Mutations in a minibinder designed against a group II intron maturase-specific domain

The target is the maturase-specific domain of a group II intron protein from Gammaproteobacteria.

Target sequence: MAKLRPLLKRSRGQSLTTTIRNLNPVLRGWANYYRLTASKRSVEALDGWIRRRLRLILWQQWKRTRTRARNLVRLGLTEIRAWRSATNGRGPWWNSGASHMNAALPKRVFDRLSLASLLDTMTRLQSRP

Starting minibinder, 70 residues: MSKEAKKALKKLTELQYAVFDIHYDYDIKAQALKEDGAPEEEIQAAKDKAHRAMMISVAIGKIADEVDKL

Backbone model:
Amino acid sequence: MAKLRPLLKRSRGQSLTTTIRNLNPVLRGWANYYRLTASKRSVEALDGWIRRRLRLILWQQWKRTRTRARNLVRLGLTEIRAWRSATNGRGPWWNSGASHMNAALPKRVFDRLSLASLLDTMTRLQSRP
Amino acid sequence: MSKEAKKALKKLTELQYAVFDIHYDYDIKAQALKEDGAPEEEIQAAKDKAHRAMMISVAIGKIADEVDKL
């Protein structure tokens, strides 16, 4: 919880929590729609894309190198790795899929924020008699 | 799986991600049009494109499933 508070307290623009809340009904609707037609690989890719898109939003909200490095440290990276990552010169989409953002914001972080998993939802729906 | 098949799989995943971006953009556009009171035809056109993009990403996934068997 303490590591997530900076993400939850951003109230201007789209906060991570607000974005997840708005996404969950859409994700549940798509899971119901595609349970008979989509492969598990495609659903896993969509789950991964959703997490990467959320990392992109945070990276862009952080804007400045100093803010990016500080938040990466708060999320568990070493100071050296955080500063190297914040100054790498790559674009926002590249950073959202990079190892430093995956390490800082792994799947379990989004699970604690109640992000629905399309794969888990489809697995439950497909196993009903 | 060969080194080249693994490279192909990574490219297919990035293509899926690009199509998911297109889906998301049209889904958000449809929501914005609805909130603005746009004509229902305009809202439905955006929804149709969002759905088509999702179906394209599913098709890419099926191709990726075949590559995974190599």
């Amino acid at each position: 919880m303490a590591k997530l508070r900076p993400l939850l307290k951003r109230s201007r623009g789209q906060s991570l929590t607000t974005t997840i809340r708005n996404l969950n009904p859409v994700l549940r609707g798509w899971a119901n729609y595609y349970r008979l037609t989509a492969s598990k690989r495609s659903v896993e890719a969509l789950d991964g894309w959703i997490r990467r898109r959320l990392r992109l939003i945070l990276w862009q909200q952080w804007k400045r190198t100093r803010t990016r490095a500080r938040n990466l440290v708060r999320l568990g990276l070493t100071e050296i790795r955080a500063w190297r990552s914040a100054t790498n010169g790559r674009g926002p989409w590249w950073n959202s899929g990079a190892s430093h953002m995956n390490a800082a914001l792994p799947k379990r972080v989004f699970d604690r924020l109640s992000l629905a998993s399309l794969l888990d939802t489809m697995t439950r729906l497909q196993s009903r008699p | 799986m060969s080194k080249e098949a693994k490279k192909a799989l990574k490219k297919l995943t990035e293509l899926q991600y690009a199509v998911f971006d297109i889906h998301y953009d049209y889904d958000i556009k449809a929501q914005a049009l609805k909130e603005d009171g746009a004509p229902e035809e305009e809202i439905q056109a955006a929804k149709d494109k969002a759905h088509r993009a999702m179906m394209i990403s599913v098709a890419i996934g099926k191709i990726a499933d075949e590559v995974d068997k190599l």

All structures and binding outcomes described here are computed predictions, and none has been measured.

Given the mutation Asp21 to Leu in the binder's first helix, the model expects diminished binding. Asp21 lies against the target's Trp49, hydrogen-bonds to it and forms a salt bridge with its Arg53. The variant has no reliable placement, plausibly because leucine offers neither a charge nor a hydrogen-bonding group. The starting design remains the best design so far.

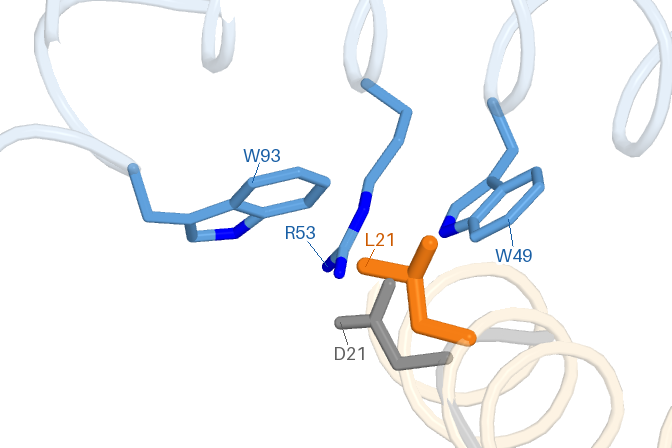
Asp21 to Leu, overlaid on the earlier pose, with the old side chain gray, the new one orange and target Trp49, Arg53 and Trp93 blue. Here and below, any dashes link polar atoms that lie close in one sampled model; the text goes by what most predictions agree on, which may be fewer bonds.

In silico, the affinity of the Asp27 to Tyr variant is on par with the best design so far. Asp27, in the first helix, only grazes the target's Val26, whereas tyrosine rests against both that residue and Trp30. The binder also shifts, bringing its Tyr24 to target Leu7, Leu8 and Trp30 while its Met54 leaves Trp30. Gains and losses may cancel, and the mutation is not kept.

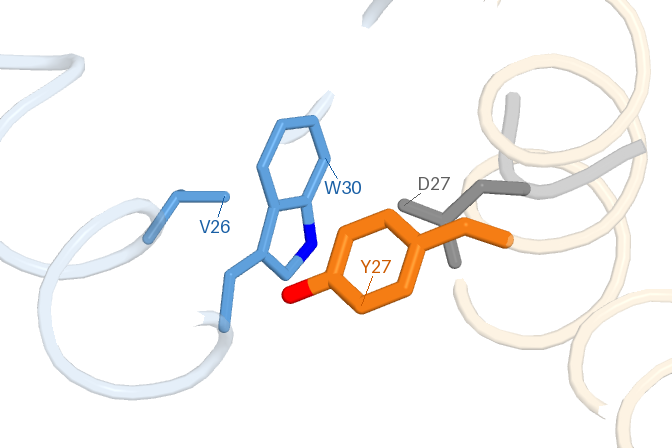
Asp27 to Tyr, with target Val26 and Trp30.

Pairing Leu9 to Trp with Met54 to Gly is predicted to reduce affinity. Leu9, in the first helix, scarcely reaches the target's Arg41, while Met54, in the second, nestles among target Trp30, Tyr34 and Leu46. Glycine would leave that hydrophobic patch unfilled and could loosen the helix, but the variant cannot be placed with confidence and the two effects cannot be separated. Both mutations are dropped.

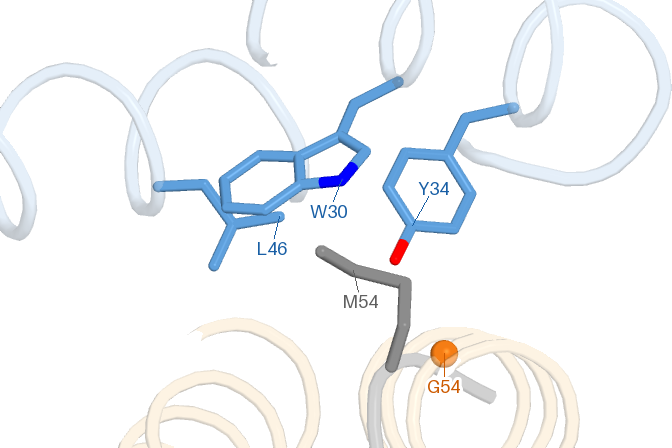
Met54 to Gly, with target Trp30, Tyr34 and Leu46.

With Tyr24 to Trp, the binder is expected to grip the target about as well as before. Tyrosine at this first-helix position touches the target's Leu23, Trp49 and Arg53, and tryptophan retains only Trp49. Its broader ring may make up for the lost contacts, but the starting design stays in place.

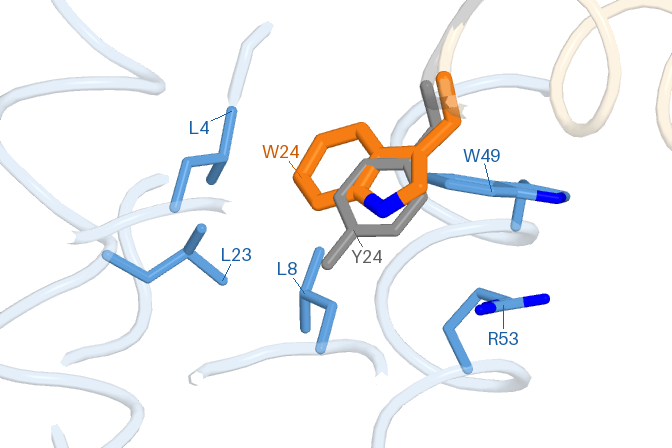
Tyr24 to Trp, with target Leu4, Leu8, Leu23, Trp49 and Arg53.

Under Phe20 to Arg, predicted affinity moves downward. Phe20 projects from the first helix onto the target's Ala45, Leu46 and Trp49, a nonpolar surface well suited to a phenyl ring. Arginine would bring a charge there that is costly to bury, which may be why no dependable complex emerges. Phenylalanine is retained.

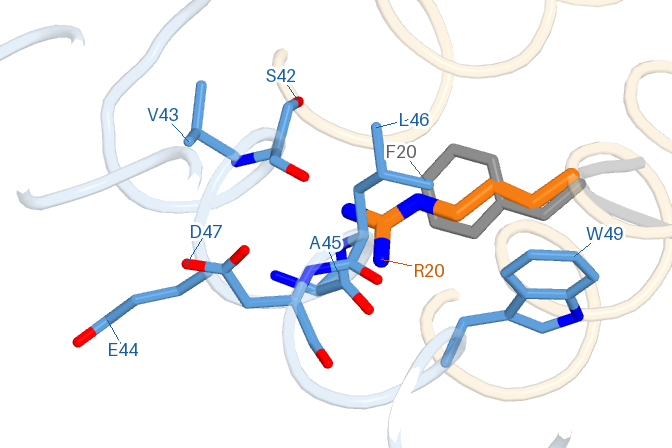
Phe20 to Arg, overlaid on the earlier pose, with target Ala45, Leu46 and Trp49.

Given Tyr17 to Arg together with Phe20 to Met, the model expects weaker binding. Tyr17, a helical turn from Phe20, lies against the target's Ala45, Trp49, Arg52 and Trp93 and has a backbone hydrogen bond with Trp49. This design removes both aromatic rings beside that tryptophan and has no convincing pose. It is set aside without showing which loss matters more.

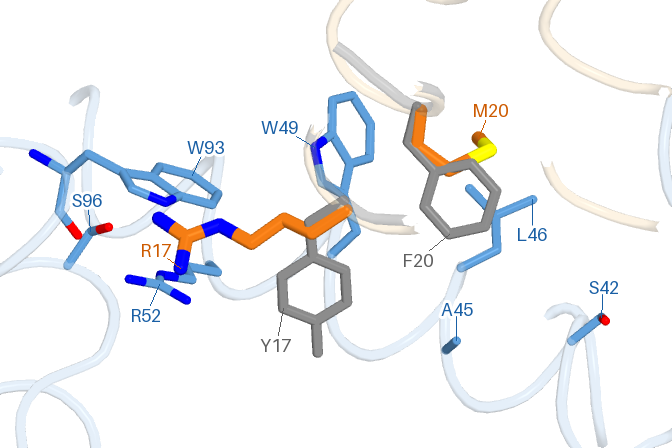
Tyr17 to Arg and Phe20 to Met, overlaid on the earlier pose, with target Ala45, Leu46, Trp49, Arg52 and Trp93.

Tyr17 to Arg alone gives a computed affinity below that of the best design so far. Again the binder cannot be placed reliably, so this mutation is harmful even with Phe20 intact. Arginine probably fits the target's Trp49 and Trp93 less well than tyrosine, and its Arg52 may repel the new charge. Tyr17 stays.

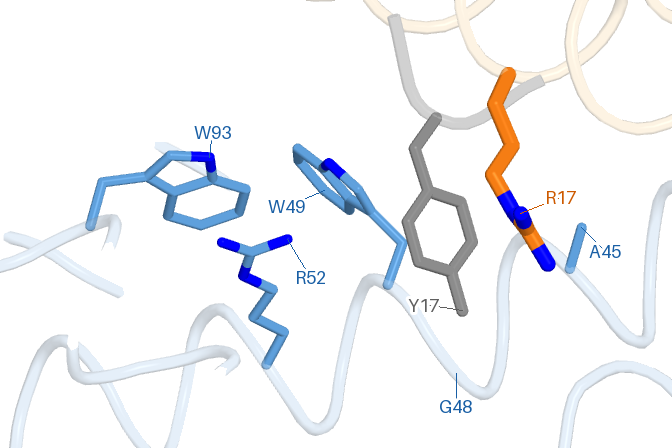
Tyr17 to Arg, with target Ala45, Trp49, Arg52 and Trp93.

The design combining Asp27 to Glu and Asp68 to Pro is classed by the prediction as affinity-reducing. Asp27 has little contact with the target, but Asp68, near the end of the second helix, forms a salt bridge with target Arg41. Proline removes that charge and tends to break helices, making it the likelier cause, although neither mutation is tested alone and the pose is uncertain. Neither is kept.

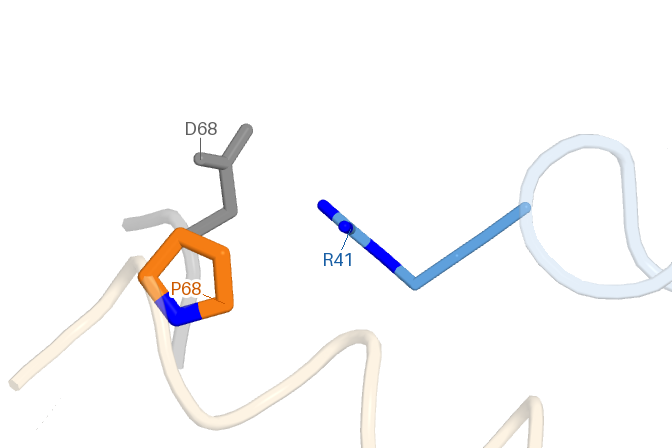
Asp68 to Pro, with target Arg41.

With Ala64 to Tyr, the modelled grip on the target is about the same. Alanine, in the second helix, only brushes the target's Arg41, while tyrosine lies against it. Aromatic rings often pair well with arginine, but here the added contact brings no evident benefit, and alanine stays.

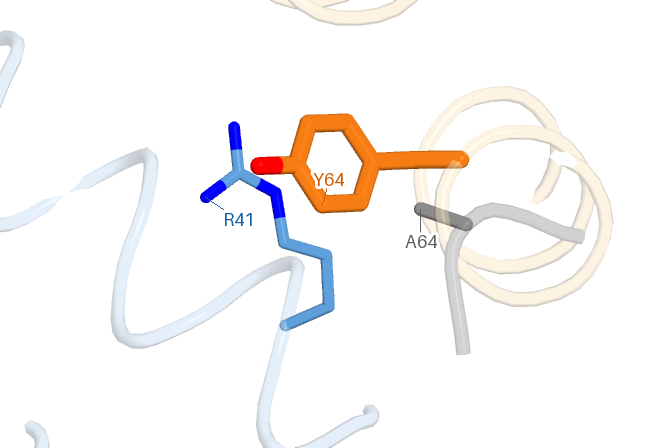
Ala64 to Tyr, with target Arg41.

Under Leu9 to Asp, predicted affinity falls. Leu9 has only marginal contact with the target's Arg41, yet the variant lacks a trustworthy pose, a result the contacts do not explain. Aspartate may disturb the first helix or its packing with the second. The mutation is discarded.

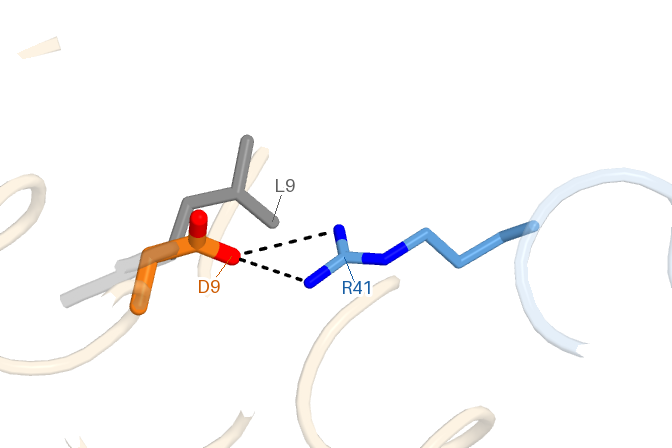
Leu9 to Asp, with target Arg41.

Given Gln16 to Asn and Asp65 to Glu, the model expects poorer binding. Gln16, in the first helix, hydrogen-bonds to the target's Ser42. Asp65, in the second, hydrogen-bonds to target Ser39 and forms a salt bridge with Arg41. Each mutation preserves the chemical group but changes its reach, which could spoil these bonds. No reliable pose is available to show which is responsible, and both are dropped.

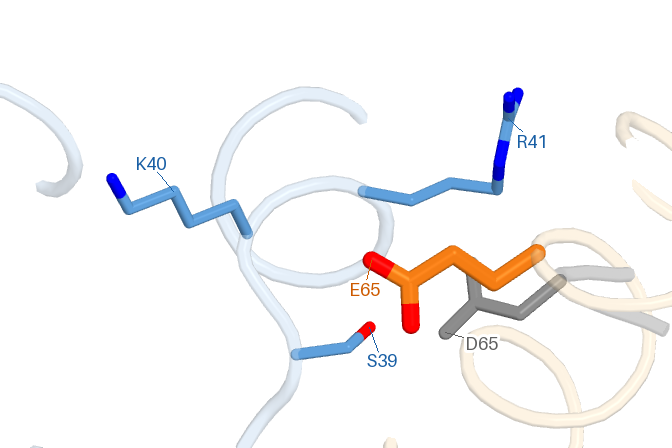
Asp65 to Glu, overlaid on the earlier pose, with target Ser39, Lys40 and Arg41.

In silico, the Gln16 to Leu variant improves in affinity over the best design so far. It exchanges the hydrogen bond to the target's Ser42 for nonpolar contact with its Ala45, beside the patch covered by the binder's Phe20. Elsewhere, binder Ala64 settles against target Arg41 and binder Asp65 bonds to that arginine's backbone, while binder Asp21 no longer packs against target Trp49. Leucine may help by extending the hydrophobic face and by favoring a helix. This becomes the best design so far.

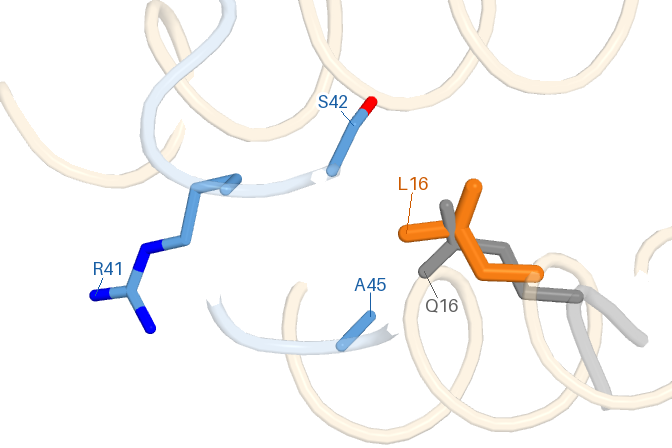
Gln16 to Leu, with target Arg41, Ser42 and Ala45.

Adding His23 to Leu, in the first helix, is predicted to enhance affinity. Both side chains rest on the target's Trp30, so the likely difference is that leucine is easier to bury against the ring than polar histidine. The binder's Tyr24 also gains contact with target Trp30, and its Met54 with target Tyr34, although its Tyr17 loses the backbone hydrogen bond with target Trp49. Leu23 is carried forward alongside Leu16.

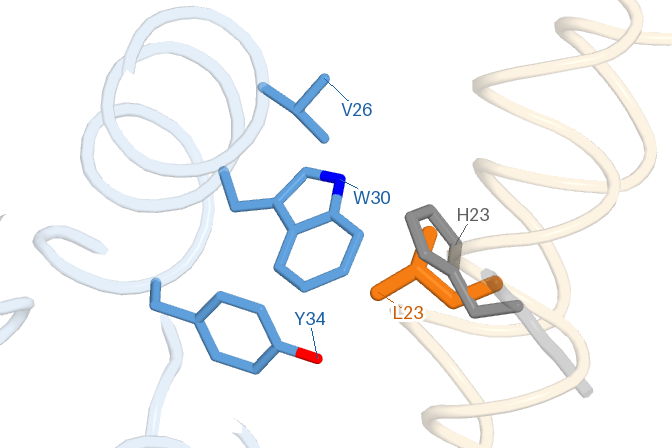
His23 to Leu, with target Val26, Trp30 and Tyr34.

With Ala64 to Gln, the binder is expected to hold the target less well. Glutamine lies against the target's Arg41, as alanine now does, but makes no hydrogen bond to it. Binder Ser57 gains contact with target Tyr34, while binder Gly61 loses a backbone hydrogen bond with target Ser39, and binder Asp65 loses its packing and backbone bond with Arg41. In this setting the longer side chain seems to unsettle its neighbors, and it is not adopted.

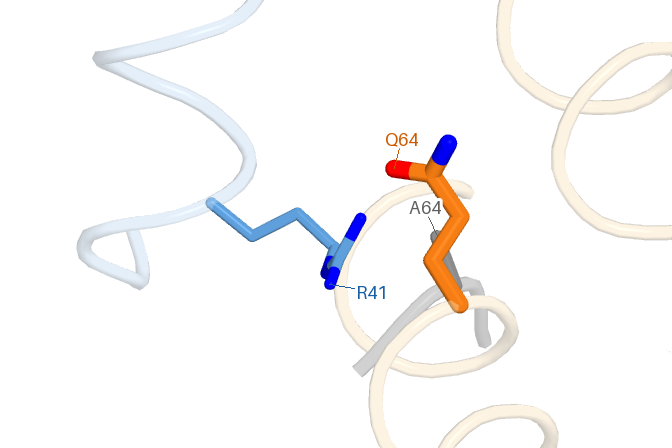
Ala64 to Gln, with target Arg41.

Under Phe20 to Leu and Tyr24 to Thr, predicted affinity drops sharply. Phe20 covers the target's Ala45, Leu46 and Trp49, and Tyr24 now spans its Trp30, Trp49 and Arg53. Smaller side chains probably leave gaps on either side of Trp49, and the model finds no credible complex. The loss cannot be assigned to either mutation, and both are rejected.

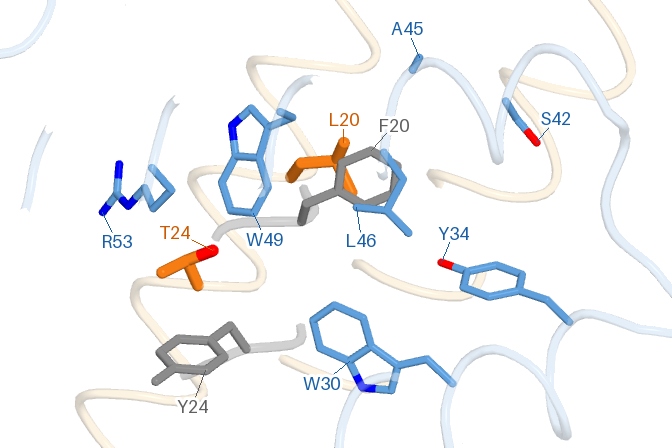
Phe20 to Leu and Tyr24 to Thr, with target Trp30, Ala45, Leu46, Trp49 and Arg53.

Given Asp27 to Gly together with Ala64 to Gln, the model expects improved binding. Asp27 has by now come to lie against the target's Trp30 and hydrogen-bond to it, whereas glycine hardly reaches Trp30 or Val26. Gln64 this time hydrogen-bonds to target Arg41. The binder's Leu23, Tyr24 and Gln31 gain contact with target Leu46, Ile50 and Val26, respectively, while its Leu16 and Tyr17 leave target Ala45 and its Asp21 loses the hydrogen bond to target Trp49.

Because Gln64 alone is unfavorable, glycine appears to make the difference, perhaps by letting the first helix settle differently. Glycine is never tested alone, however, so the benefit may require both. The pair is carried into the new best design so far.

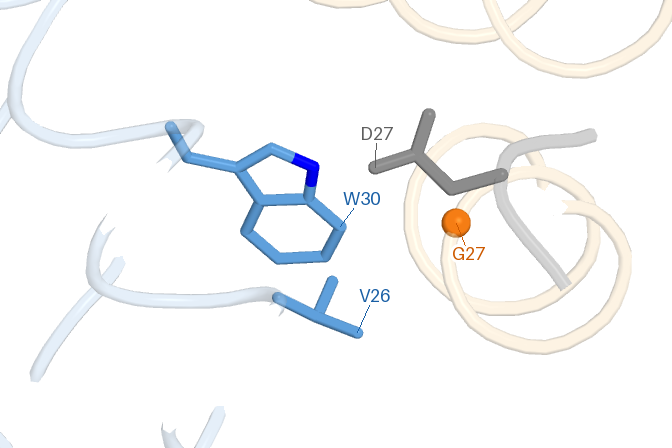
Asp27 to Gly, with target Val26 and Trp30.

The computed affinity of the design with Phe20 to Asn and Val58 to Ile lies far below that of the best design so far. Asn20 still touches the target's Leu46 and Trp49 but not its Ala45. Ile58, in the second helix, meets target Tyr34, Thr37 and Ala38 just as valine does. Binder Ile28 gains contact with target Leu23, and binder Tyr24 leaves target Ile50. A small polar amide on a hydrophobic patch is the more plausible cause, though it is not isolated. Neither mutation is kept.

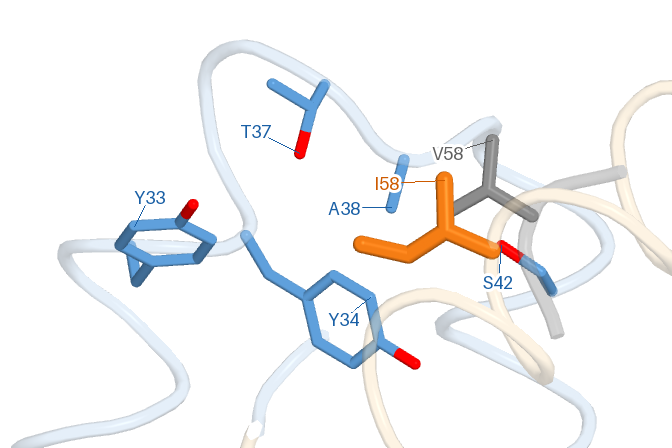
Val58 to Ile, with target Tyr34, Thr37 and Ala38.

Combining Phe20 to Ile with Ile28 to Val is predicted to reduce affinity greatly. Ile28, in the first helix, only skims the target's Leu23, whereas Phe20 is central to the contact with its Ala45, Leu46 and Trp49. The variant has no dependable pose. Although Val28 may contribute, the result suggests that hydrophobicity alone cannot replace the flat ring at position 20. This pair is also discarded.

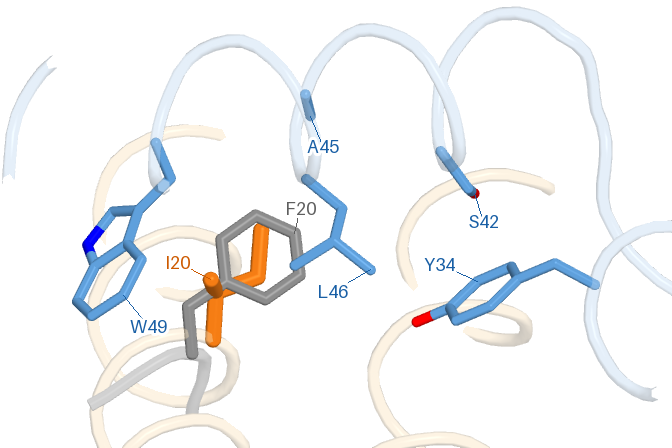
Phe20 to Ile, with target Ala45, Leu46 and Trp49.

The best design overall carries Gln16 to Leu, His23 to Leu, Asp27 to Gly and Ala64 to Gln. Its interface is modelled with confidence, and its predicted binding is far better than that of the starting design.

Final sequence: MSKEAKKALKKLTELLYAVFDILYDYGIKAQALKEDGAPEEEIQAAKDKAHRAMMISVAIGKIQDEVDKL

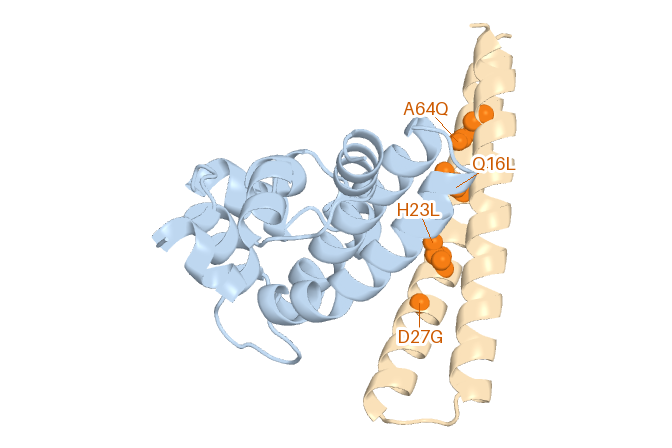
The final complex, with the target pale blue, the binder pale orange and the side chains that differ from the start shown as orange spheres.

The predictions favor a binder that covers the target's hydrophobic surface around Trp30, Leu46 and Trp49. On the first helix, this means aromatic rings at positions 17, 20 and 24, with tryptophan tolerated at 24, and leucine at 23. Leucine is also favored at 16, although its contact with target Ala45 does not persist. On the second helix, Met54 and Val58 cover the region around target Tyr34, to which binder Ser57 hydrogen-bonds.

Polar side chains are favored at the margins: Asp21 beside target Trp49, and Asp65 and Asp68 in salt bridges with target Arg41. Gln64 also bonds to that arginine, but is favored only in company with Gly27. The predictions argue against arginine at 17 or 20, leucine at 21 and aspartate at 9, and every design that replaces Phe20 fares worse. Adding tyrosine at 27 or 64 gains contacts without improving predicted binding.